The target is a bacterial DUF6883 domain-containing protein.

Target sequence: MQLPNASAAIVDRAKLTDYCLNPEHPRGRHKARVFAAVLGLGPADADMLQRALIEAAQDYEAVPTGTNAFGELYTIDFPLSGPRGRATIRSNWIAPRGEKRPRFVTCYLREAESSTRLS

Starting nanobody, numbered sequentially along the chain: EVQLVESGGGLVQPGGSLTLSCAASGSISIIDTMAWYRQAPGKKRELVAGIPRDGGATYMDSVKGRFTISRDNAKNSVYLQMNSLRAEDTAVYYCAAMGLGELGPQYWGQGTLVTVSS

In silico complex, binder last:
């Protein structure tokens, strides 16, 4: 299915610069190392990754993964190429109660599985 | 490595108001969402309201229109304005924080008691 209200999706740049691509974050540094090693992406690439996530929210299948107190949870897998290679990115999203706009939570490189484009 | 300290609880009459405050300290750059939970005697802890760093507050249905969550990022603080209080709002209220990239609370305060009684 498509992510609800996908065209209004929010990707907070800080989740990329301060977490997913941040080699100094206590927990996020593991994601950052993989982004750097496999794709050659670092904190300077946050704008490119943000745009890719916004585009993926509209262009790729959203798989419902459950609900929590904050809303409905989804994953979206999409391909991404960087200077060092290509990989499938798994992104996690939430559609919160009381707000219609889905929000990006986190992303990371996924082990080999297929992704599905809606077009 | 994140500490949360609540204040503002107390005894209030039905229909009254209280403001709860929670200050975060420590490794605050890792916090995304701050929230208030509550636990009444004999009940499970439940989300009351949450506010991510990118806006967009969430409320449980029974408090919509009566409670307002707000956040001051410069002070690393979150507030819960509670109006039109009812006896059913009596509970221990807990401040909670979710780190960047997490889906649920990782850090909790010690709680502050709110009693709504005449």

All structures and binding effects here are computed predictions, not experimental measurements.

## Mutant 1: Q106E

Compared with the starting design, Q106E is predicted to bind about equally well. The binder's Gln106, in CDR3, only grazes target Arg27, while glutamate forms a salt bridge with it. The cost of pulling both charges from water may cancel the gain. Gln106 stays.

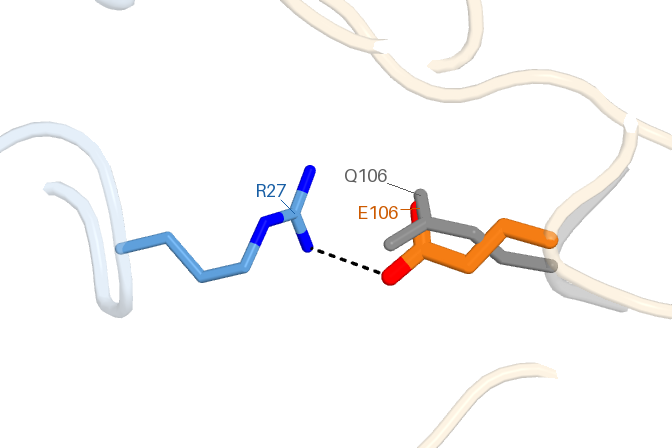
Q106E beside target Arg27, with the old side chain in gray, the new one in orange and the target in blue. Each close-up shows one of several predicted models, with close polar atoms joined by dashes; the text follows the consensus of the predictions, so the two can differ.

## Mutant 2: R53W

The R53W mutant shows poorer predicted binding. In CDR2, Arg53 lightly brushes the target's Asp12, Ala14 and Asp18, but with tryptophan the binder has no reliable placement. A positive, flexible side chain probably suits those aspartates better than a bulky ring, and Arg53 is retained.

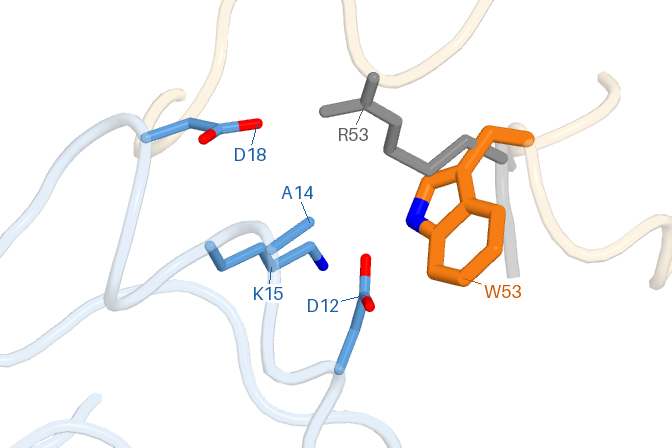
R53W with target Asp12, Ala14, Lys15 and Asp18.

## Mutant 3: Y107F

With Y107F, the modelled interaction is essentially undisturbed. Neither tyrosine nor phenylalanine makes a lasting target contact from this CDR3 position, so the hydroxyl seems to matter little. The design keeps Tyr107.

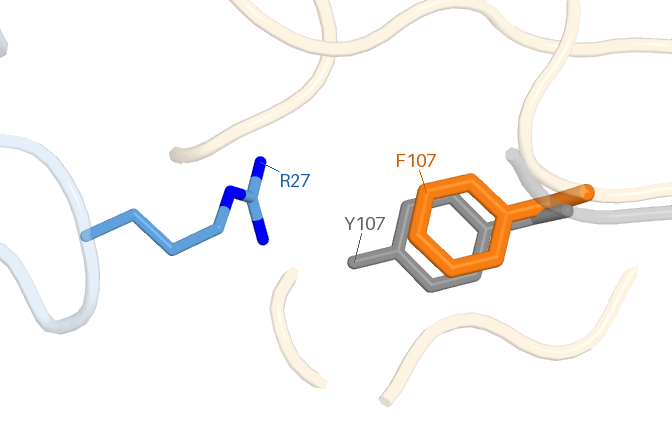
Y107F shown with target Arg27.

## Mutant 4: L100E

The prediction is that L100E weakens binding. Leu100 in CDR3 rests against target Lys15 and Tyr19, whereas the glutamate version cannot be positioned with confidence. Despite the nearby lysine's charge, this spot appears to prefer nonpolar packing, so leucine remains.

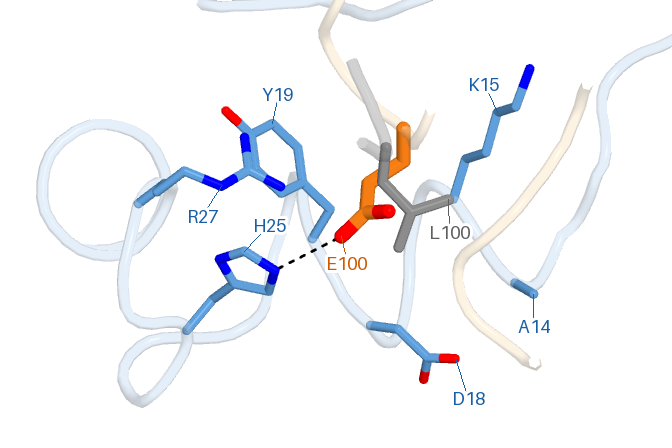
L100E among target residues including Lys15, Asp18, Tyr19 and Arg27.

## Mutant 5: E102L

With E102L, predicted binding improves over the best design so far. The binder's Glu102, in CDR3, forms a salt bridge with target Arg27, and leucine packs against that same residue instead. Arginine has a hydrocarbon stem and a flat face, and covering these may be worth more here than pairing its charge. E102L is carried forward.

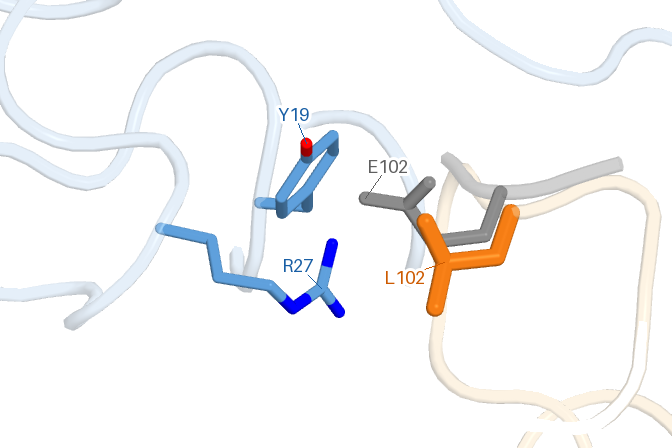
E102L with target Tyr19 and Arg27.

## Mutant 6: L102W

Against the best design so far, L102W is predicted to bind far more weakly. The newly added leucine lies against target Arg27, but tryptophan leaves the complex without a dependable arrangement. Being hydrophobic is apparently not enough, and the indole may be too large. Leu102 stays.

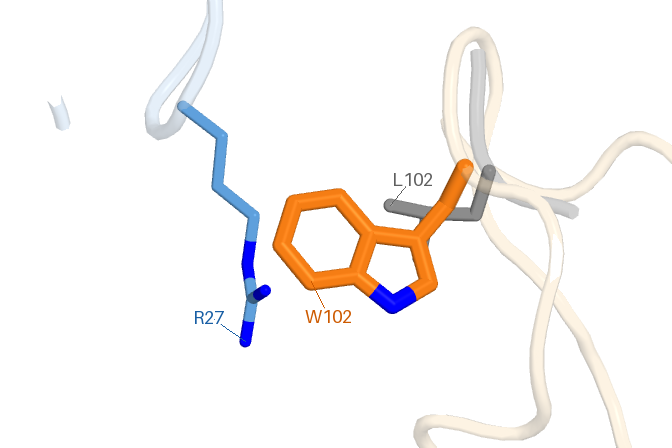
L102W next to target Arg27.

## Mutant 7: D54S

The D54S mutant shows much poorer computed binding. In the best design so far, CDR2's Asp54 packs against target Ile10 and Asp12 and forms salt bridges with Lys15 and Arg103, although it sits near Asp12's like charge. Serine gives no clear binding geometry, perhaps because it offers neither charge nor much packing surface. It is dropped.

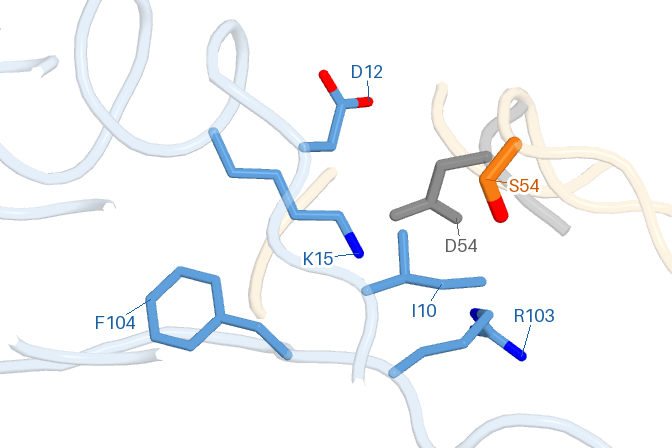
D54S laid onto the earlier design's pose, with target Ile10, Asp12, Lys15 and Arg103.

## Mutant 8: G101A

G101A undermines the predicted interaction. Gly101 in CDR3 skims the target's Tyr19, Val105 and Thr106, and adding a methyl group makes the binder's placement uncertain. Space may be tight, or the loop may need a backbone shape that favors glycine. Gly101 is kept.

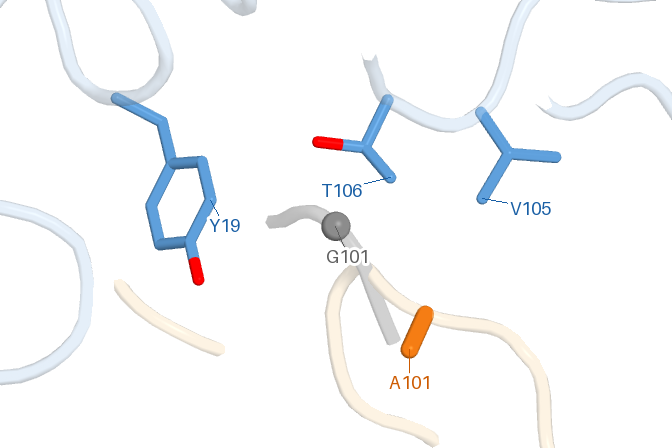
G101A with target Tyr19, Val105 and Thr106.

## Mutant 9: L103Y

L103Y is expected to weaken binding greatly. Leu103 in CDR3 nestles against target Leu73 and Val105, while its backbone hydrogen-bonds to target Asn68. No trustworthy complex emerges with tyrosine, whose longer, polar-tipped side chain probably fits this hydrophobic patch poorly. Leucine remains.

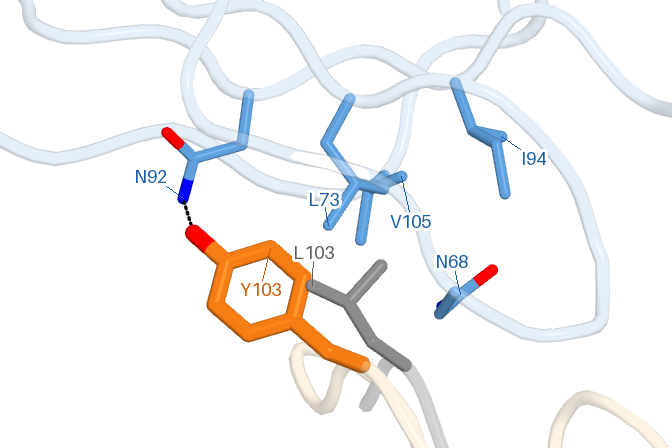
L103Y among target residues including Asn68, Leu73 and Val105.

## Mutant 10: A35V

With A35V, modelled binding deteriorates sharply versus the best design so far. Ala35 in CDR1 makes only glancing contact with target Phe70, and the valine mutant has no well-defined position on the target. That light contact explains little, though a branched side chain could crowd its neighbors. Ala35 stays.

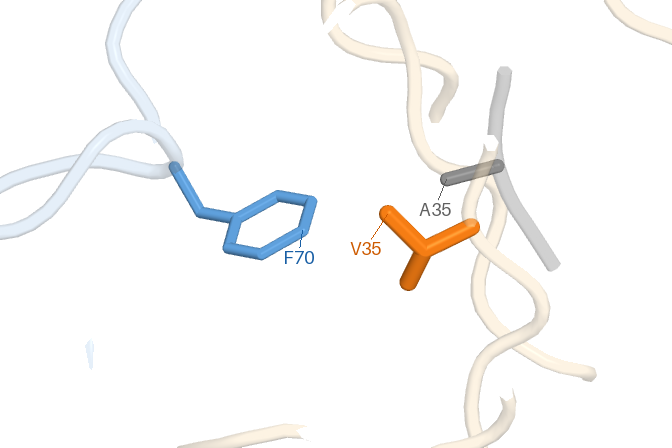
A35V near target Phe70.

## Mutant 11: D32L

Relative to the best design so far, D32L is far weaker in predicted binding. Asp32 in CDR1 forms a salt bridge with target Lys15. Leucine cannot do that, and the binder no longer docks convincingly. This charge pair appears important, and Asp32 is retained.

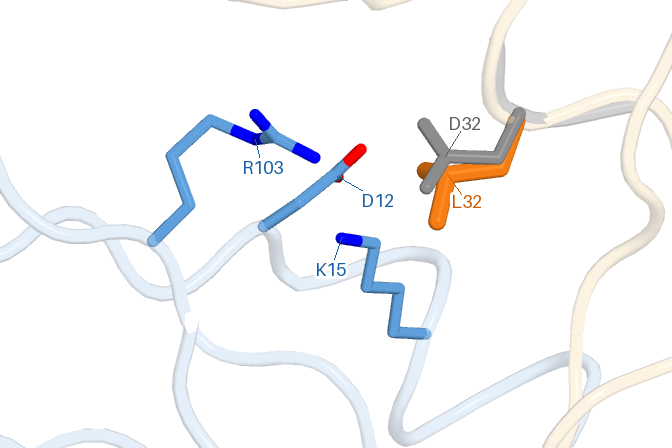
D32L laid onto the earlier design's pose, with target Asp12, Lys15 and Arg103.

## Mutant 12: P52Y

The P52Y mutant shows better predicted binding. Pro52 in CDR2 packs against target Arg103, and tyrosine keeps that contact while also reaching target Pro96. Nearby, binder Thr58 gains a hydrogen bond to the backbone of target Arg97, and binder Asp54 loses both its packing and its like-charge encounter with target Asp12. The broader ring and these adjustments may all contribute. P52Y joins E102L.

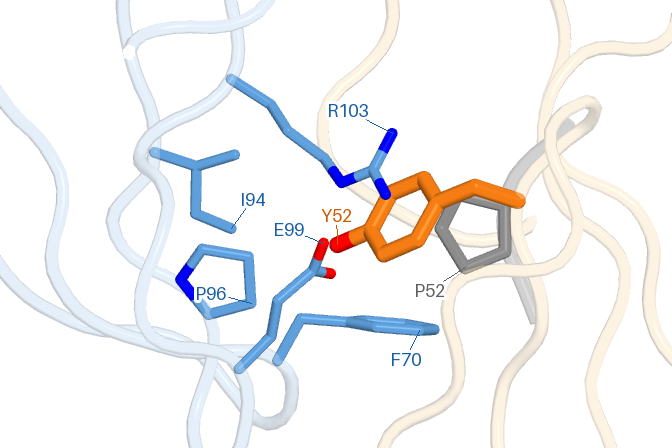
P52Y with target Phe70, Ile94, Pro96, Glu99 and Arg103.

## Mutant 13: G56A

G56A leaves the computed interaction much as it is. Gly56 in CDR2 just reaches target Arg103, and alanine adds only a faint touch on target Glu99. There seems to be room for a methyl group but little for it to do, so glycine stays.

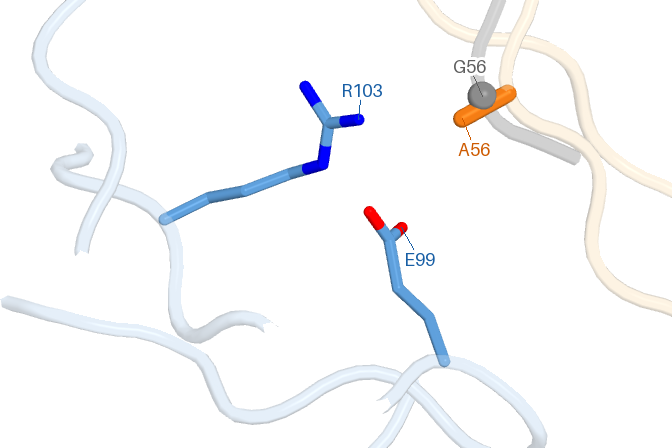
G56A beside target Glu99 and Arg103.

## Mutant 14: G104E

The prediction is that G104E strengthens binding. Gly104 in CDR3 has no consistent contact with the target, and glutamate merely brushes target Asn68. These contacts do not explain the gain, although replacing glycine might steady the loop. G104E is carried forward with E102L and P52Y.

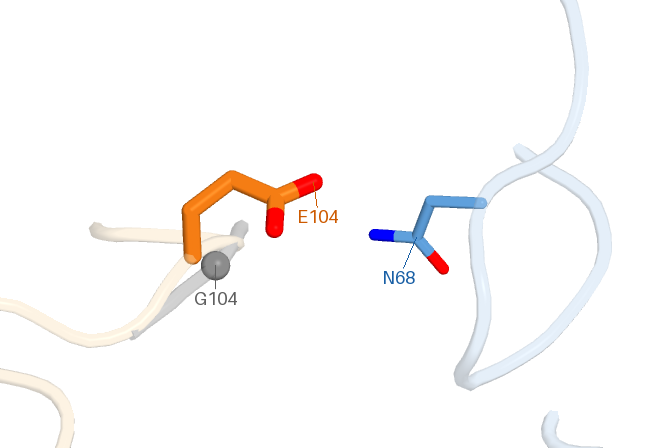
G104E near target Asn68.

## Mutant 15: Y52E

With Y52E, predicted binding falls far below that of the best design so far. Glutamate still packs against target Arg103 and adds a salt bridge to it, but gives up tyrosine's contact with target Pro96. Binder Arg53 also loses its salt bridge to target Asp12, and binder Thr58 its hydrogen bond to the target's Arg97 backbone. The ring probably supports CDR2 in a way that a charge pair cannot. Tyr52 remains.

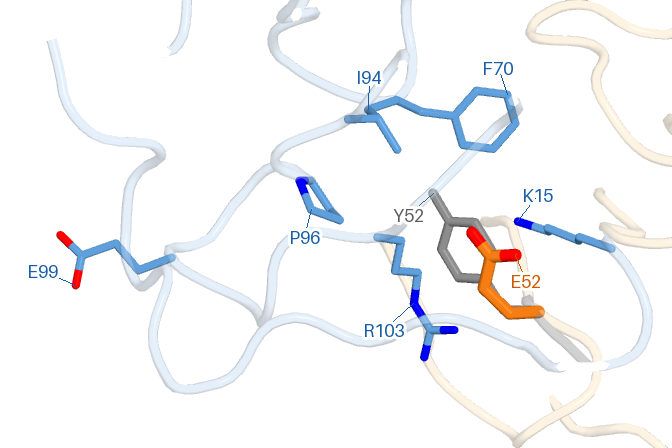
Y52E among target residues including Pro96, Glu99 and Arg103.

## Mutant 16: G50R

Next to the best design so far, G50R is computed to bind far more weakly. Gly50 in CDR2 hardly meets target Phe70, whereas arginine packs against it, hydrogen-bonds to its backbone and forms a salt bridge with target Glu99.

However, binder Tyr52 and Thr58 shift their packing to target Glu99, leaving Pro96 and Phe70 respectively, and binder Arg53 loses its salt bridge to target Asp12. The long side chain seems to win its contacts by displacing more useful ones. Gly50 is kept.

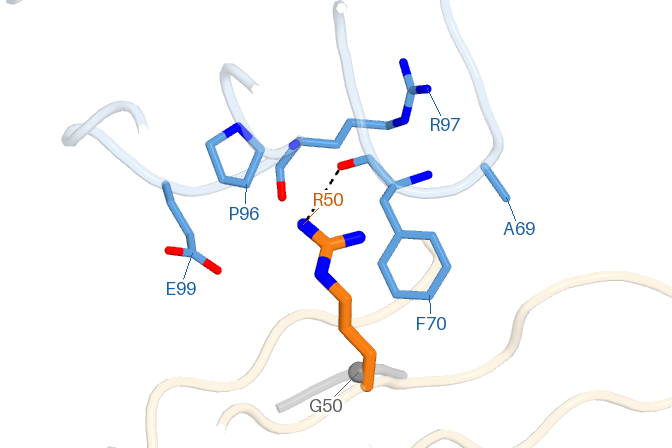
G50R with target Ala69, Phe70, Pro96, Arg97 and Glu99.

## Mutant 17: D54L

D54L reinforces the predicted interaction and is kept. Binder position 54 trades a salt bridge with target Arg103 for packing against target Asp12. The backbone of binder Gly55 now hydrogen-bonds to Arg103, and binder Ile30 gains contact with target Asp18.

Leucine may succeed where serine fails because it supplies packing surface as the charge is removed. The two are tested in different backgrounds, though, so side-chain chemistry may not be the whole explanation.

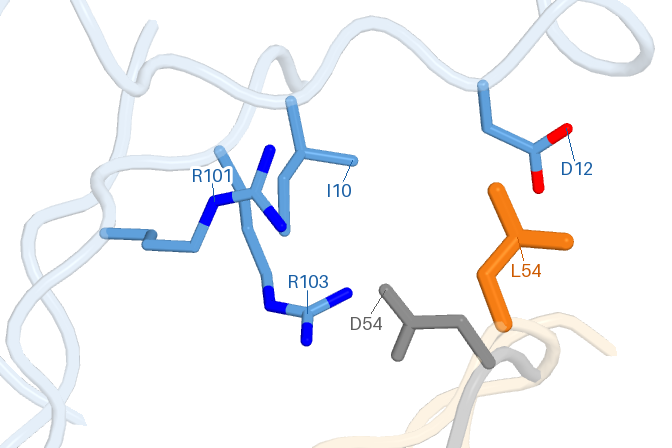
D54L with target Ile10, Asp12, Arg101 and Arg103.

## The final design

The best design overall is P52Y+D54L+E102L+G104E. It is predicted to bind far better than the starting nanobody, and its interface is modelled with confidence.

Final sequence: EVQLVESGGGLVQPGGSLTLSCAASGSISIIDTMAWYRQAPGKKRELVAGIYRLGGATYMDSVKGRFTISRDNAKNSVYLQMNSLRAEDTAVYYCAAMGLGLLEPQYWGQGTLVTVSS

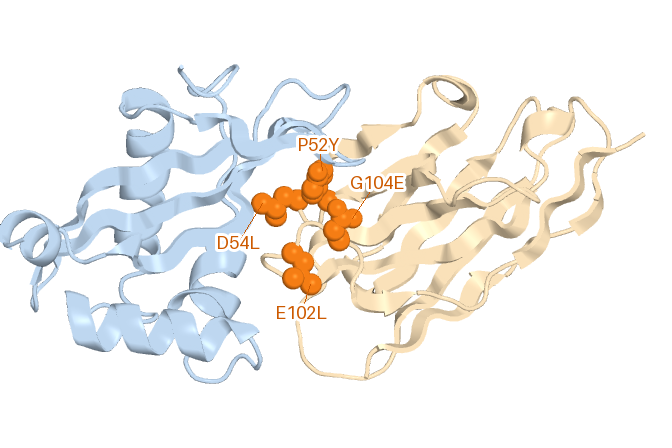
The whole final complex, with the target in pale blue, the binder in pale orange and side chains that differ from the start as orange spheres.

## What this target wants

In CDR3, the predictions favor medium-sized hydrophobic side chains. The binder's Leu100 covers target Lys15, Asp18 and Tyr19, its Leu102 lies against target Arg27, and its Leu103 meets target Leu73 and Val105. Glutamate is preferred to glycine at binder position 104, for unclear reasons.

In CDR2, they favor tyrosine at 52, spanning target Pro96 and Arg103, and leucine at 54 against target Asp12, supported by hydrogen bonds from binder Gly55 and Thr58. The binder charges worth keeping are Asp32, paired with target Lys15, and Arg53, paired with target Asp12. Binder Thr33, Leu47 and Met98 pack around target Phe70, though no substitution tests them.

The predictions argue against enlarging the binder's Ala35, Gly50 or Gly101, placing large aromatics at 53, 102 or 103, shrinking 54 to serine, or putting glutamate at 52 or 100. A new salt bridge alone is no guarantee of better modelled binding: even beside this target's charged residues, well-fitted packing that preserves neighboring contacts often fares better.